# Designing a minibinder for a ParB-like nuclease domain

The target is a ParB-like nuclease domain-containing protein from Cytophagales, and the sequence used may represent just one domain of it.

Target sequence: MNLKAQLLELIKAEELDLLSSHKTLSLPVIERIYKKMRLNLRFGSIQVDKDIILNGHHRYLASRLANFPVDQVPGIKTAAKELIEWQNVELVEDDWDTEAKIRYLNKEDARYNDMSLEELLAKLDTIN

Starting binder, 72 residues: MKLSIEQEEELYRLVFERQIELGYSELDSHRAASLALKLIERFKNAKSFEEVVEGIYEAINSYDLSEVRSDY

Structure prediction before any mutation:
């Protein structure tokens, strides 16, 4: 089953305890995070206000799909926050991240998990 | 000036770390760095990587970061 179908099933099951503040999310971004979580890579906390995600929507969905924990911390503030039900969030195929950003994030994810970039990249190759 | 992929990655890092040092949140710092990558084309006539970086530092101040798609 592809990633989008699995996410839609998760949303349909109504087991998501937080709500979105974004109308769209990028499937390629979610997938890259999901693959890293399947390799037991940890990620930093997402930012929440009550039950609304302010930052970390992609990490949240990936964490729920992978059944892999991600911590929550209170967000500082938002000038405009919308409450978006997950069934109204569009999961788009457009990749929000450029190659430069992907390379930067791989280096940061490796550092956060106490491994070298080369070690991280080797691990990612094992699940393709 | 055209930047290599290595220079684009370095630009991202430089903008992100600068914004963190200036006291911006992690979210807004990622937004600024993502915006920086989109702004490179505005500095195609710059004569050095450093000129691109300095130009971007100034340009970022005129944008509303809340509209930058950079949720991570």
């Amino acid at each position: 089953m592809n990633l989008k179908a699995q996410l839609l099933e998760l949303i349909k099951a109504e087991e998501l305890d937080l709500l979105s503040s974004h109308k769209t999310l990028s499937l390629p971004v979610i997938e890259r995070i999901y693959k890293k979580m399947r390799l037991n890579l940890r990620f930093g906390s997402i930012q929440v206000d009550k039950d609304i995600i302010l930052n970390g929507h992609h990490r949240y969905l990936a964490s729920r799909l992978a059944n892999f924990p991600v911590d929550q911390v209170p967000g500082i503030k938002t000038a405009a926050k919308e409450l978006i039900e997950w069934q109204n969030v569009e999961l788009v195929e457009d990749d929000w991240d450029t190659e430069a950003k992907i390379r930067y994030l791989n280096k940061e994810d490796a550092r956060y998990n106490d491994m070298s970039l080369e070690e991280l990249l080797a691990k990612l190759d094992t699940i393709n | 000036m055209k930047l290599s992929i290595e220079q684009e990655e370095e630009l991202y890092r430089l903008v992100f770390e600068r914004q963190i040092e200036l006291g911006y949140s992690e979210l807004d710092s990622h937004r600024a760095a993502s915006l920086a990558l989109k702004l490179i084309e505005r500095f195609k006539n710059a004569k050095s990587f450093e000129e691109v970086v300095e130009g971007i530092y100034e340009a970022i101040n005129s944008y509303d970061l809340s509209e930058v798609r950079s949720d991570y």

The site has two main parts. A target helix carrying A100, K101, R103, Y104 and K107 faces helix 1 of the binder. Nearby, the binder's C-terminal tail runs past target H22, H57, H58 and R59 and ends against I33, F43 and L105. Binder helix 2 makes smaller contacts with N55 and A100.

Each variant is built on the running best and compared with it. All structures and outcomes here are model predictions, untested by experiment.

## The tail and helix 1

With Y72R, predicted affinity increases. The binder's terminal tyrosine packs against target I33, F43, R59 and L105 and hydrogen-bonds to D109. Arginine keeps the I33, F43 and L105 contacts and forms a salt bridge with D109. That charge pairing probably outweighs its proximity to the positive target K36 and the loss of a hydrogen bond from binder D71 to target H58. This variant becomes the running best.

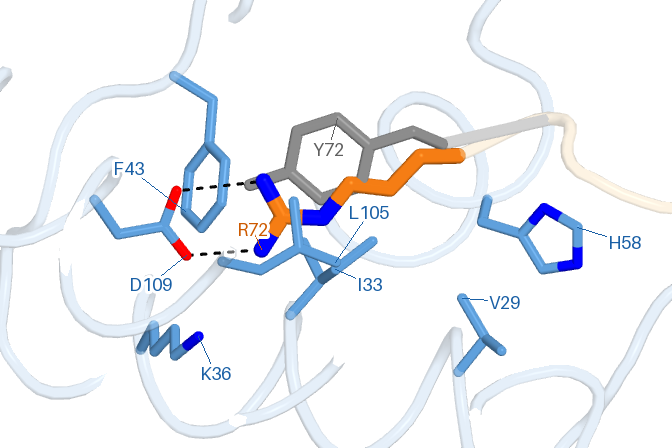
Y72R near target I33, K36, F43, L105 and D109, with the old side chain gray, the new one orange and target residues blue. These views use one predicted model apiece and draw its polar contacts as dashes; the text follows the consensus of the predictions, so the two can differ.

E9K/D71E/R72Q is strongly disfavored by the calculation, and no reliable binding arrangement emerges. Binder E9 normally pairs with target R103 and K107, which would repel a lysine. Glutamate lengthens the side chain that hydrogen-bonds to target H22 and H57, and glutamine cannot form the D109 salt bridge. Any of these could contribute.

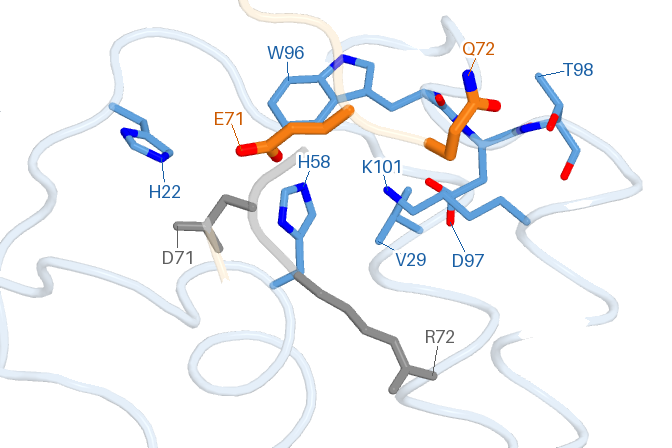
D71E and R72Q, laid onto the earlier design's pose, near target H22, H58, W96 and K101.

I5S/E6K/R72Y is predicted to impair binding severely, leaving the binder's placement uncertain. Serine shrinks the side chain resting on target E99, A100 and R103, while lysine reverses the charge that pairs with R103. Since the starting design accommodates Y72, suspicion falls mainly on the helix 1 replacements.

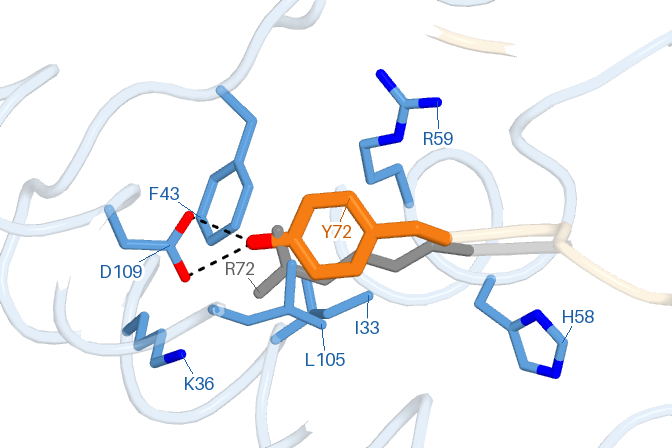
R72Y among target I33, F43, R59, L105 and D109.

## Helix 1 along target A100 and Y104

For E6Q/E8V/F16K, the predicted effect is strongly negative, with no dependable model of the complex. Binder E6 loses the charge it offers target R103. E8 and F16 only graze target A100 and Y104, respectively, so their replacements might act through the binder's own fold, although the three effects cannot be separated.

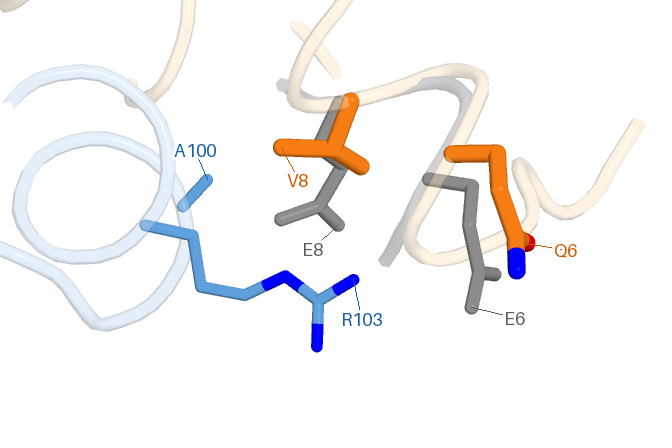
E6Q and E8V, laid onto the earlier design's pose, beside target A100 and R103.

E8Q leaves predicted affinity essentially unchanged and is not retained here. Glutamine, like glutamate, only brushes target A100, and this peripheral position appears not to need a charge. Elsewhere, binder R31 comes near the like-charged target K81 without evident cost.

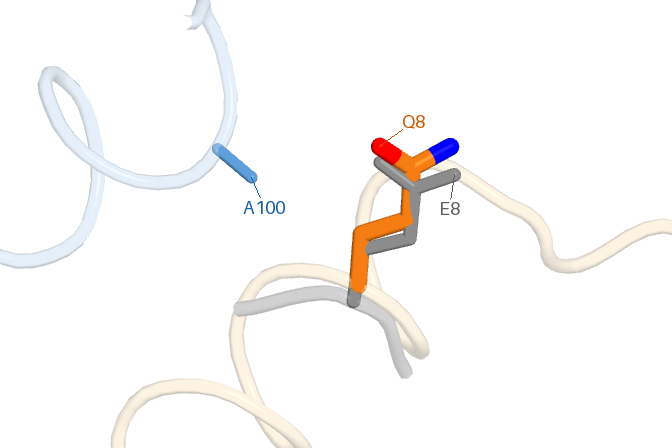
E8Q beside target A100.

Predicted affinity decreases sharply with E6K/Y12N/R13L, which has no well-defined docking position. In the running best, binder Y12 lies against target K101 and Y104, and R13 also rests on Y104. Shortening both side chains may uncover this surface, while K6 would bring a positive charge toward target R103.

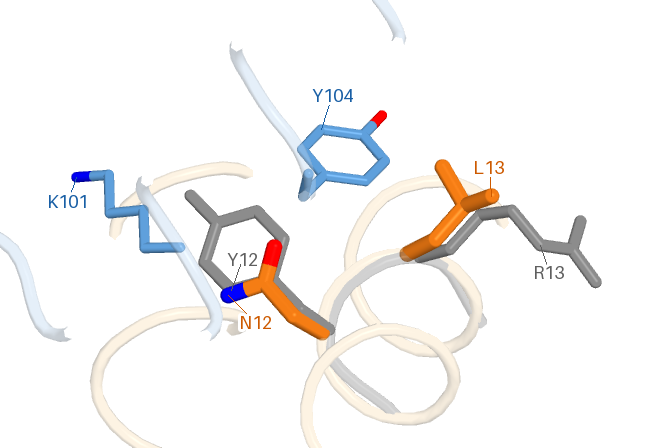
Y12N and R13L, laid onto the earlier design's pose, near target K101 and Y104.

Y12L is predicted to impair binding greatly. Leucine still reaches target K101 and Y104, but binder L37 loses contact with A100, S70 loses its hydrogen bond to K101, and R31 approaches target K81. Tyrosine may therefore help seat the surrounding interface in a way that leucine cannot.

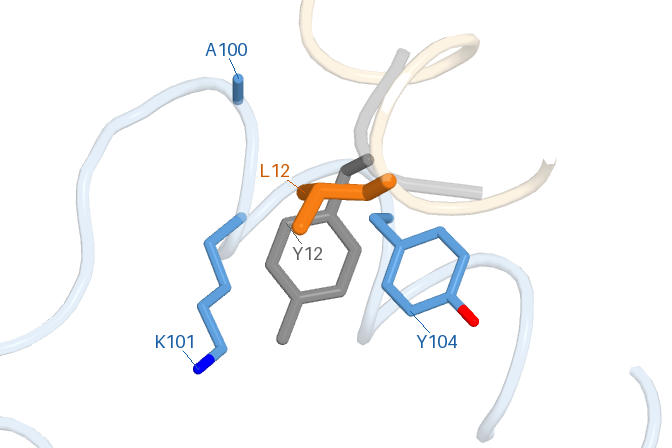
Y12L against target A100, K101 and Y104.

## Charged contacts and helix 2

The calculation strongly disfavors R72W. Arginine spans target I33, F43 and L105 and pairs with D109, whereas tryptophan lies against R59 alone. Hydrogen bonds from binder S34 to target K101 and from the D71 backbone to target H58 also disappear. The fused ring seems to fit poorly in a space that accepts arginine or tyrosine.

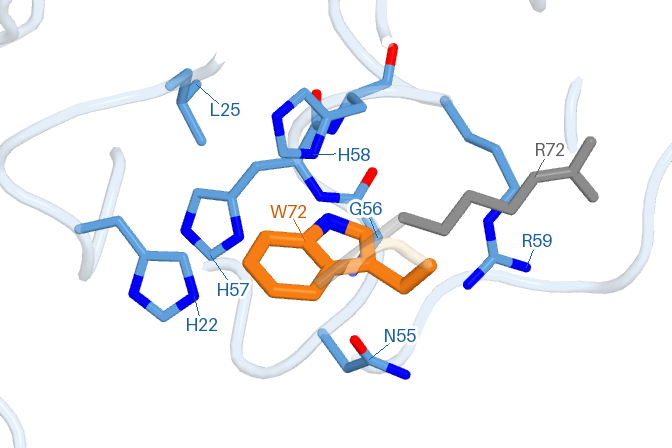
R72W near target H22, N55, H57, H58 and R59.

E9G has a large negative predicted effect, and the binder can no longer be placed with confidence. Glycine removes the side chain that lies across target R103, Y104 and K107 and forms salt bridges with both basic residues. Its flexibility may also weaken helix 1.

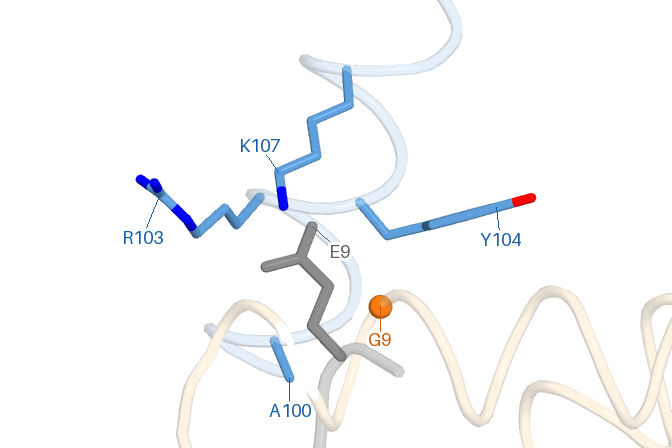
E9G facing target A100, R103, Y104 and K107.

E8Q/L27A/S70D is predicted to improve binding, and all three replacements enter the running best. Binder Q8 remains at the margin, and A27 keeps the contact that leucine made with target N55. D70 turns serine's hydrogen bond with target K101 into a salt bridge, though it lies near the negative target D97, and binder L37 loses its A100 contact. The new charge pair is a plausible source of the gain, but S70D is not tested alone.

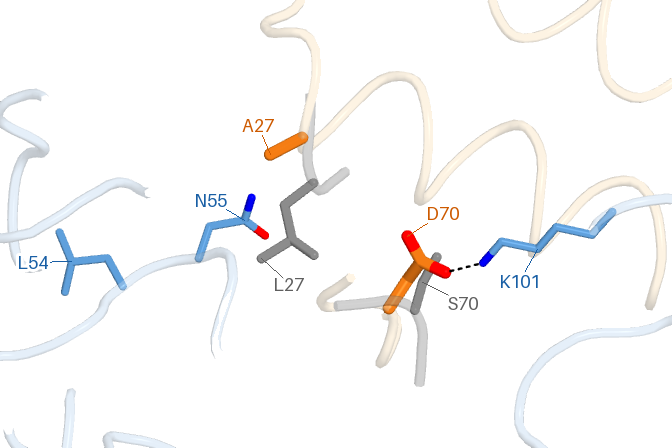
S70D and L27A with target K101, L54 and N55.

With R31T, predicted affinity decreases markedly. This helix 2 arginine only skims target L54 and N55, and threonine makes no persistent contact. So small a loss does not explain the result, though a β-branched residue might destabilize the helix.

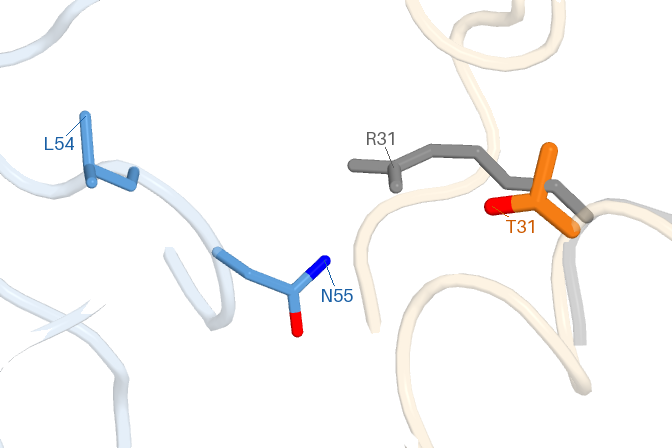
R31T near target L54 and N55.

S34N is disfavored by the calculation. Both serine and asparagine hydrogen-bond from helix 2 to target K101, so the contacts offer no clear explanation. The larger amide may be harder to accommodate.

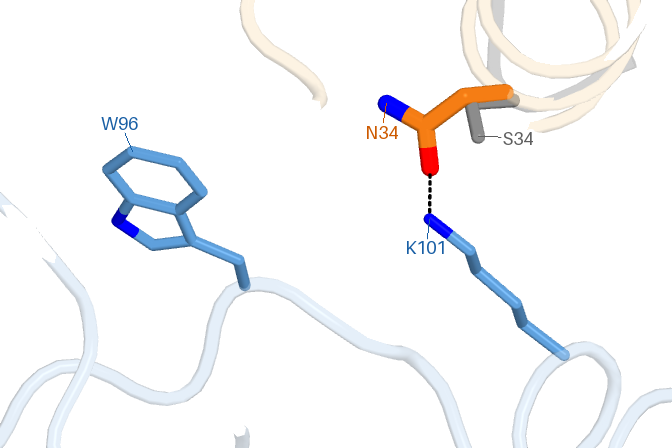
S34N beside target W96 and K101.

## Packing and polar contacts of helix 1 and the tail

The predicted effect of I5V is neutral, so isoleucine stays. Valine preserves the contacts with target E99, A100 and R103, and binder E9 now also meets A100. A slightly smaller hydrophobic side chain apparently suffices.

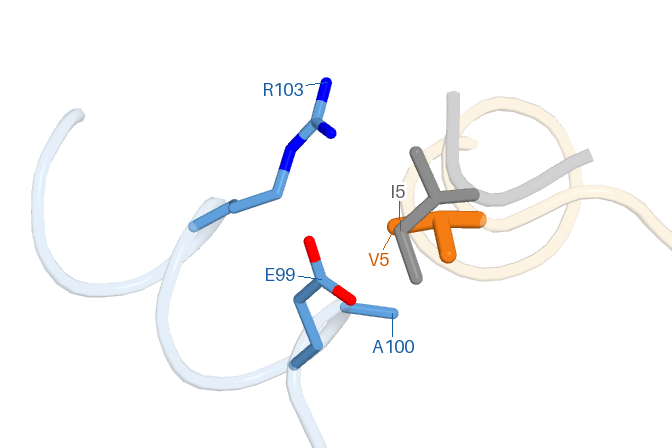
I5V against target E99, A100 and R103.

R13K/R69H/R72S is predicted to impair binding. Binder K13 and H69 preserve the arginines' contacts with target Y104 and W96, respectively. S72 still bonds to target R59 through its backbone but gives up the I33, F43 and L105 packing and the D109 salt bridge. These losses are the likeliest cause, although the other replacements may contribute.

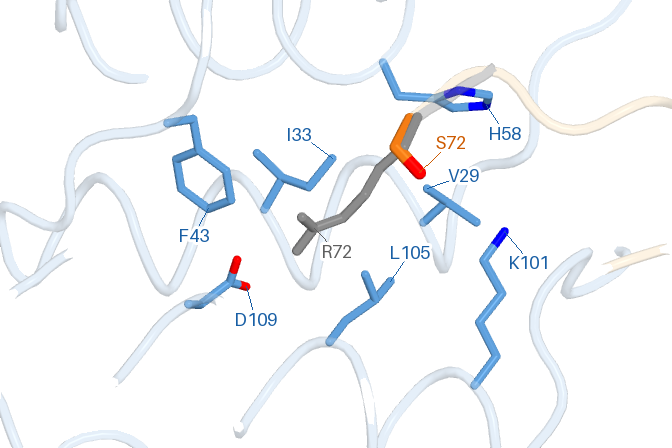
R72S among target I33, F43, H58, L105 and D109.

E6N makes little difference to predicted affinity and is not carried forward. A hydrogen bond to target R103 takes the place of the salt bridge, suggesting that a neutral polar residue can serve at binder position 6.

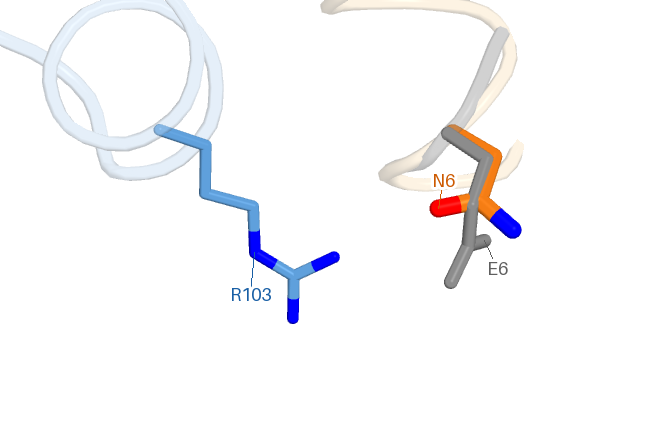
E6N beside target R103.

The predicted effect of Y12F is strongly negative. Phenylalanine still rests on target K101 and Y104, and the only contact lost is a backbone hydrogen bond between binder R72 and target H58. Together with Y12L, this suggests that the tyrosine hydroxyl matters, although the contacts do not reveal why.

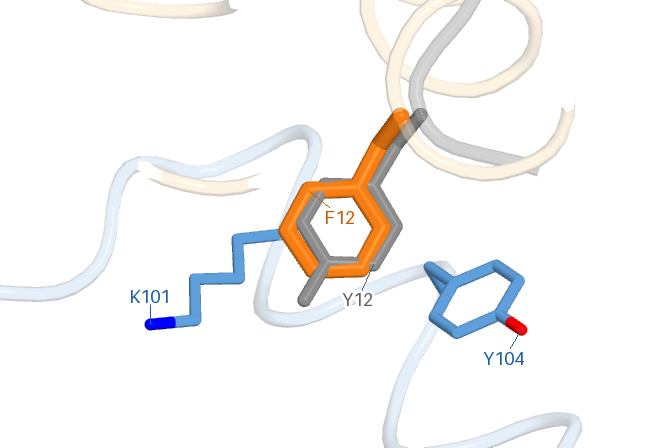
Y12F against target K101 and Y104.

E9K/Y12A/R72L is heavily disfavored by the calculation. The binder adopts a different pose in which none of the three new residues holds a lasting target contact. The salt bridges to target K107 and D109 and the tyrosine's packing on K101 and Y104 vanish together, so no single replacement can be blamed.

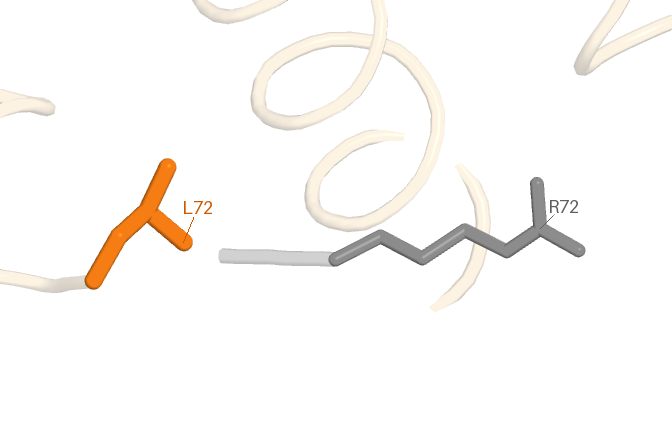
R72L with the old binder laid onto the new pose, where no target residue is close enough to be drawn.

## The resulting interface

The best design overall carries E8Q/L27A/S70D/Y72R. Its interface is modelled with confidence, and its predicted binding is far better than that of the starting binder.

Final sequence: MKLSIEQQEELYRLVFERQIELGYSEADSHRAASLALKLIERFKNAKSFEEVVEGIYEAINSYDLSEVRDDR

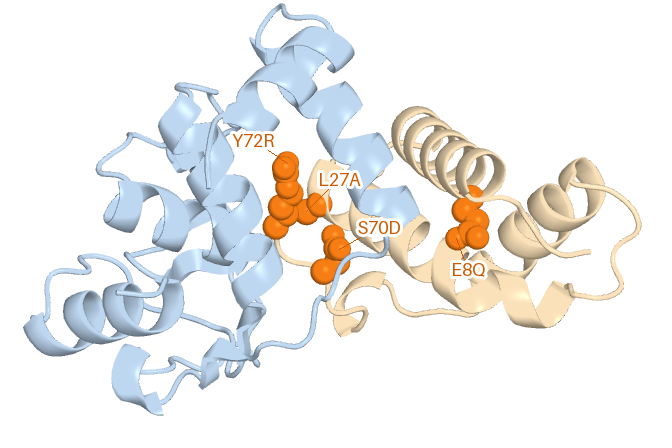
The whole final complex, with the target pale blue, the binder pale orange and side chains that differ from the start as orange spheres.

On binder helix 1, the predictions favor glutamate at position 9, facing target R103 and K107, and tyrosine at position 12, against K101 and Y104. They disfavor glycine at the former and leucine or even phenylalanine at the latter. The helix's near end is more tolerant: position 5 accepts isoleucine or valine, position 6 glutamate or asparagine, and position 8 glutamate or glutamine. Lysine at position 6 or 9 looks risky beside this basic surface, though it appears only in combinations.

In the binder's tail, the predictions favor arginine at position 72, long enough to cover target I33, F43 and L105 and charged to pair with D109. Tryptophan is best avoided there, and serine probably is too. D71 carries the hydrogen bonds around target H22 and H57 but is never replaced alone. D70, paired with target K101, belongs to a favored combination that also includes A27. On helix 2, the predictions prefer serine to asparagine at position 34 and arginine to threonine at position 31, even though that arginine makes little contact with the target.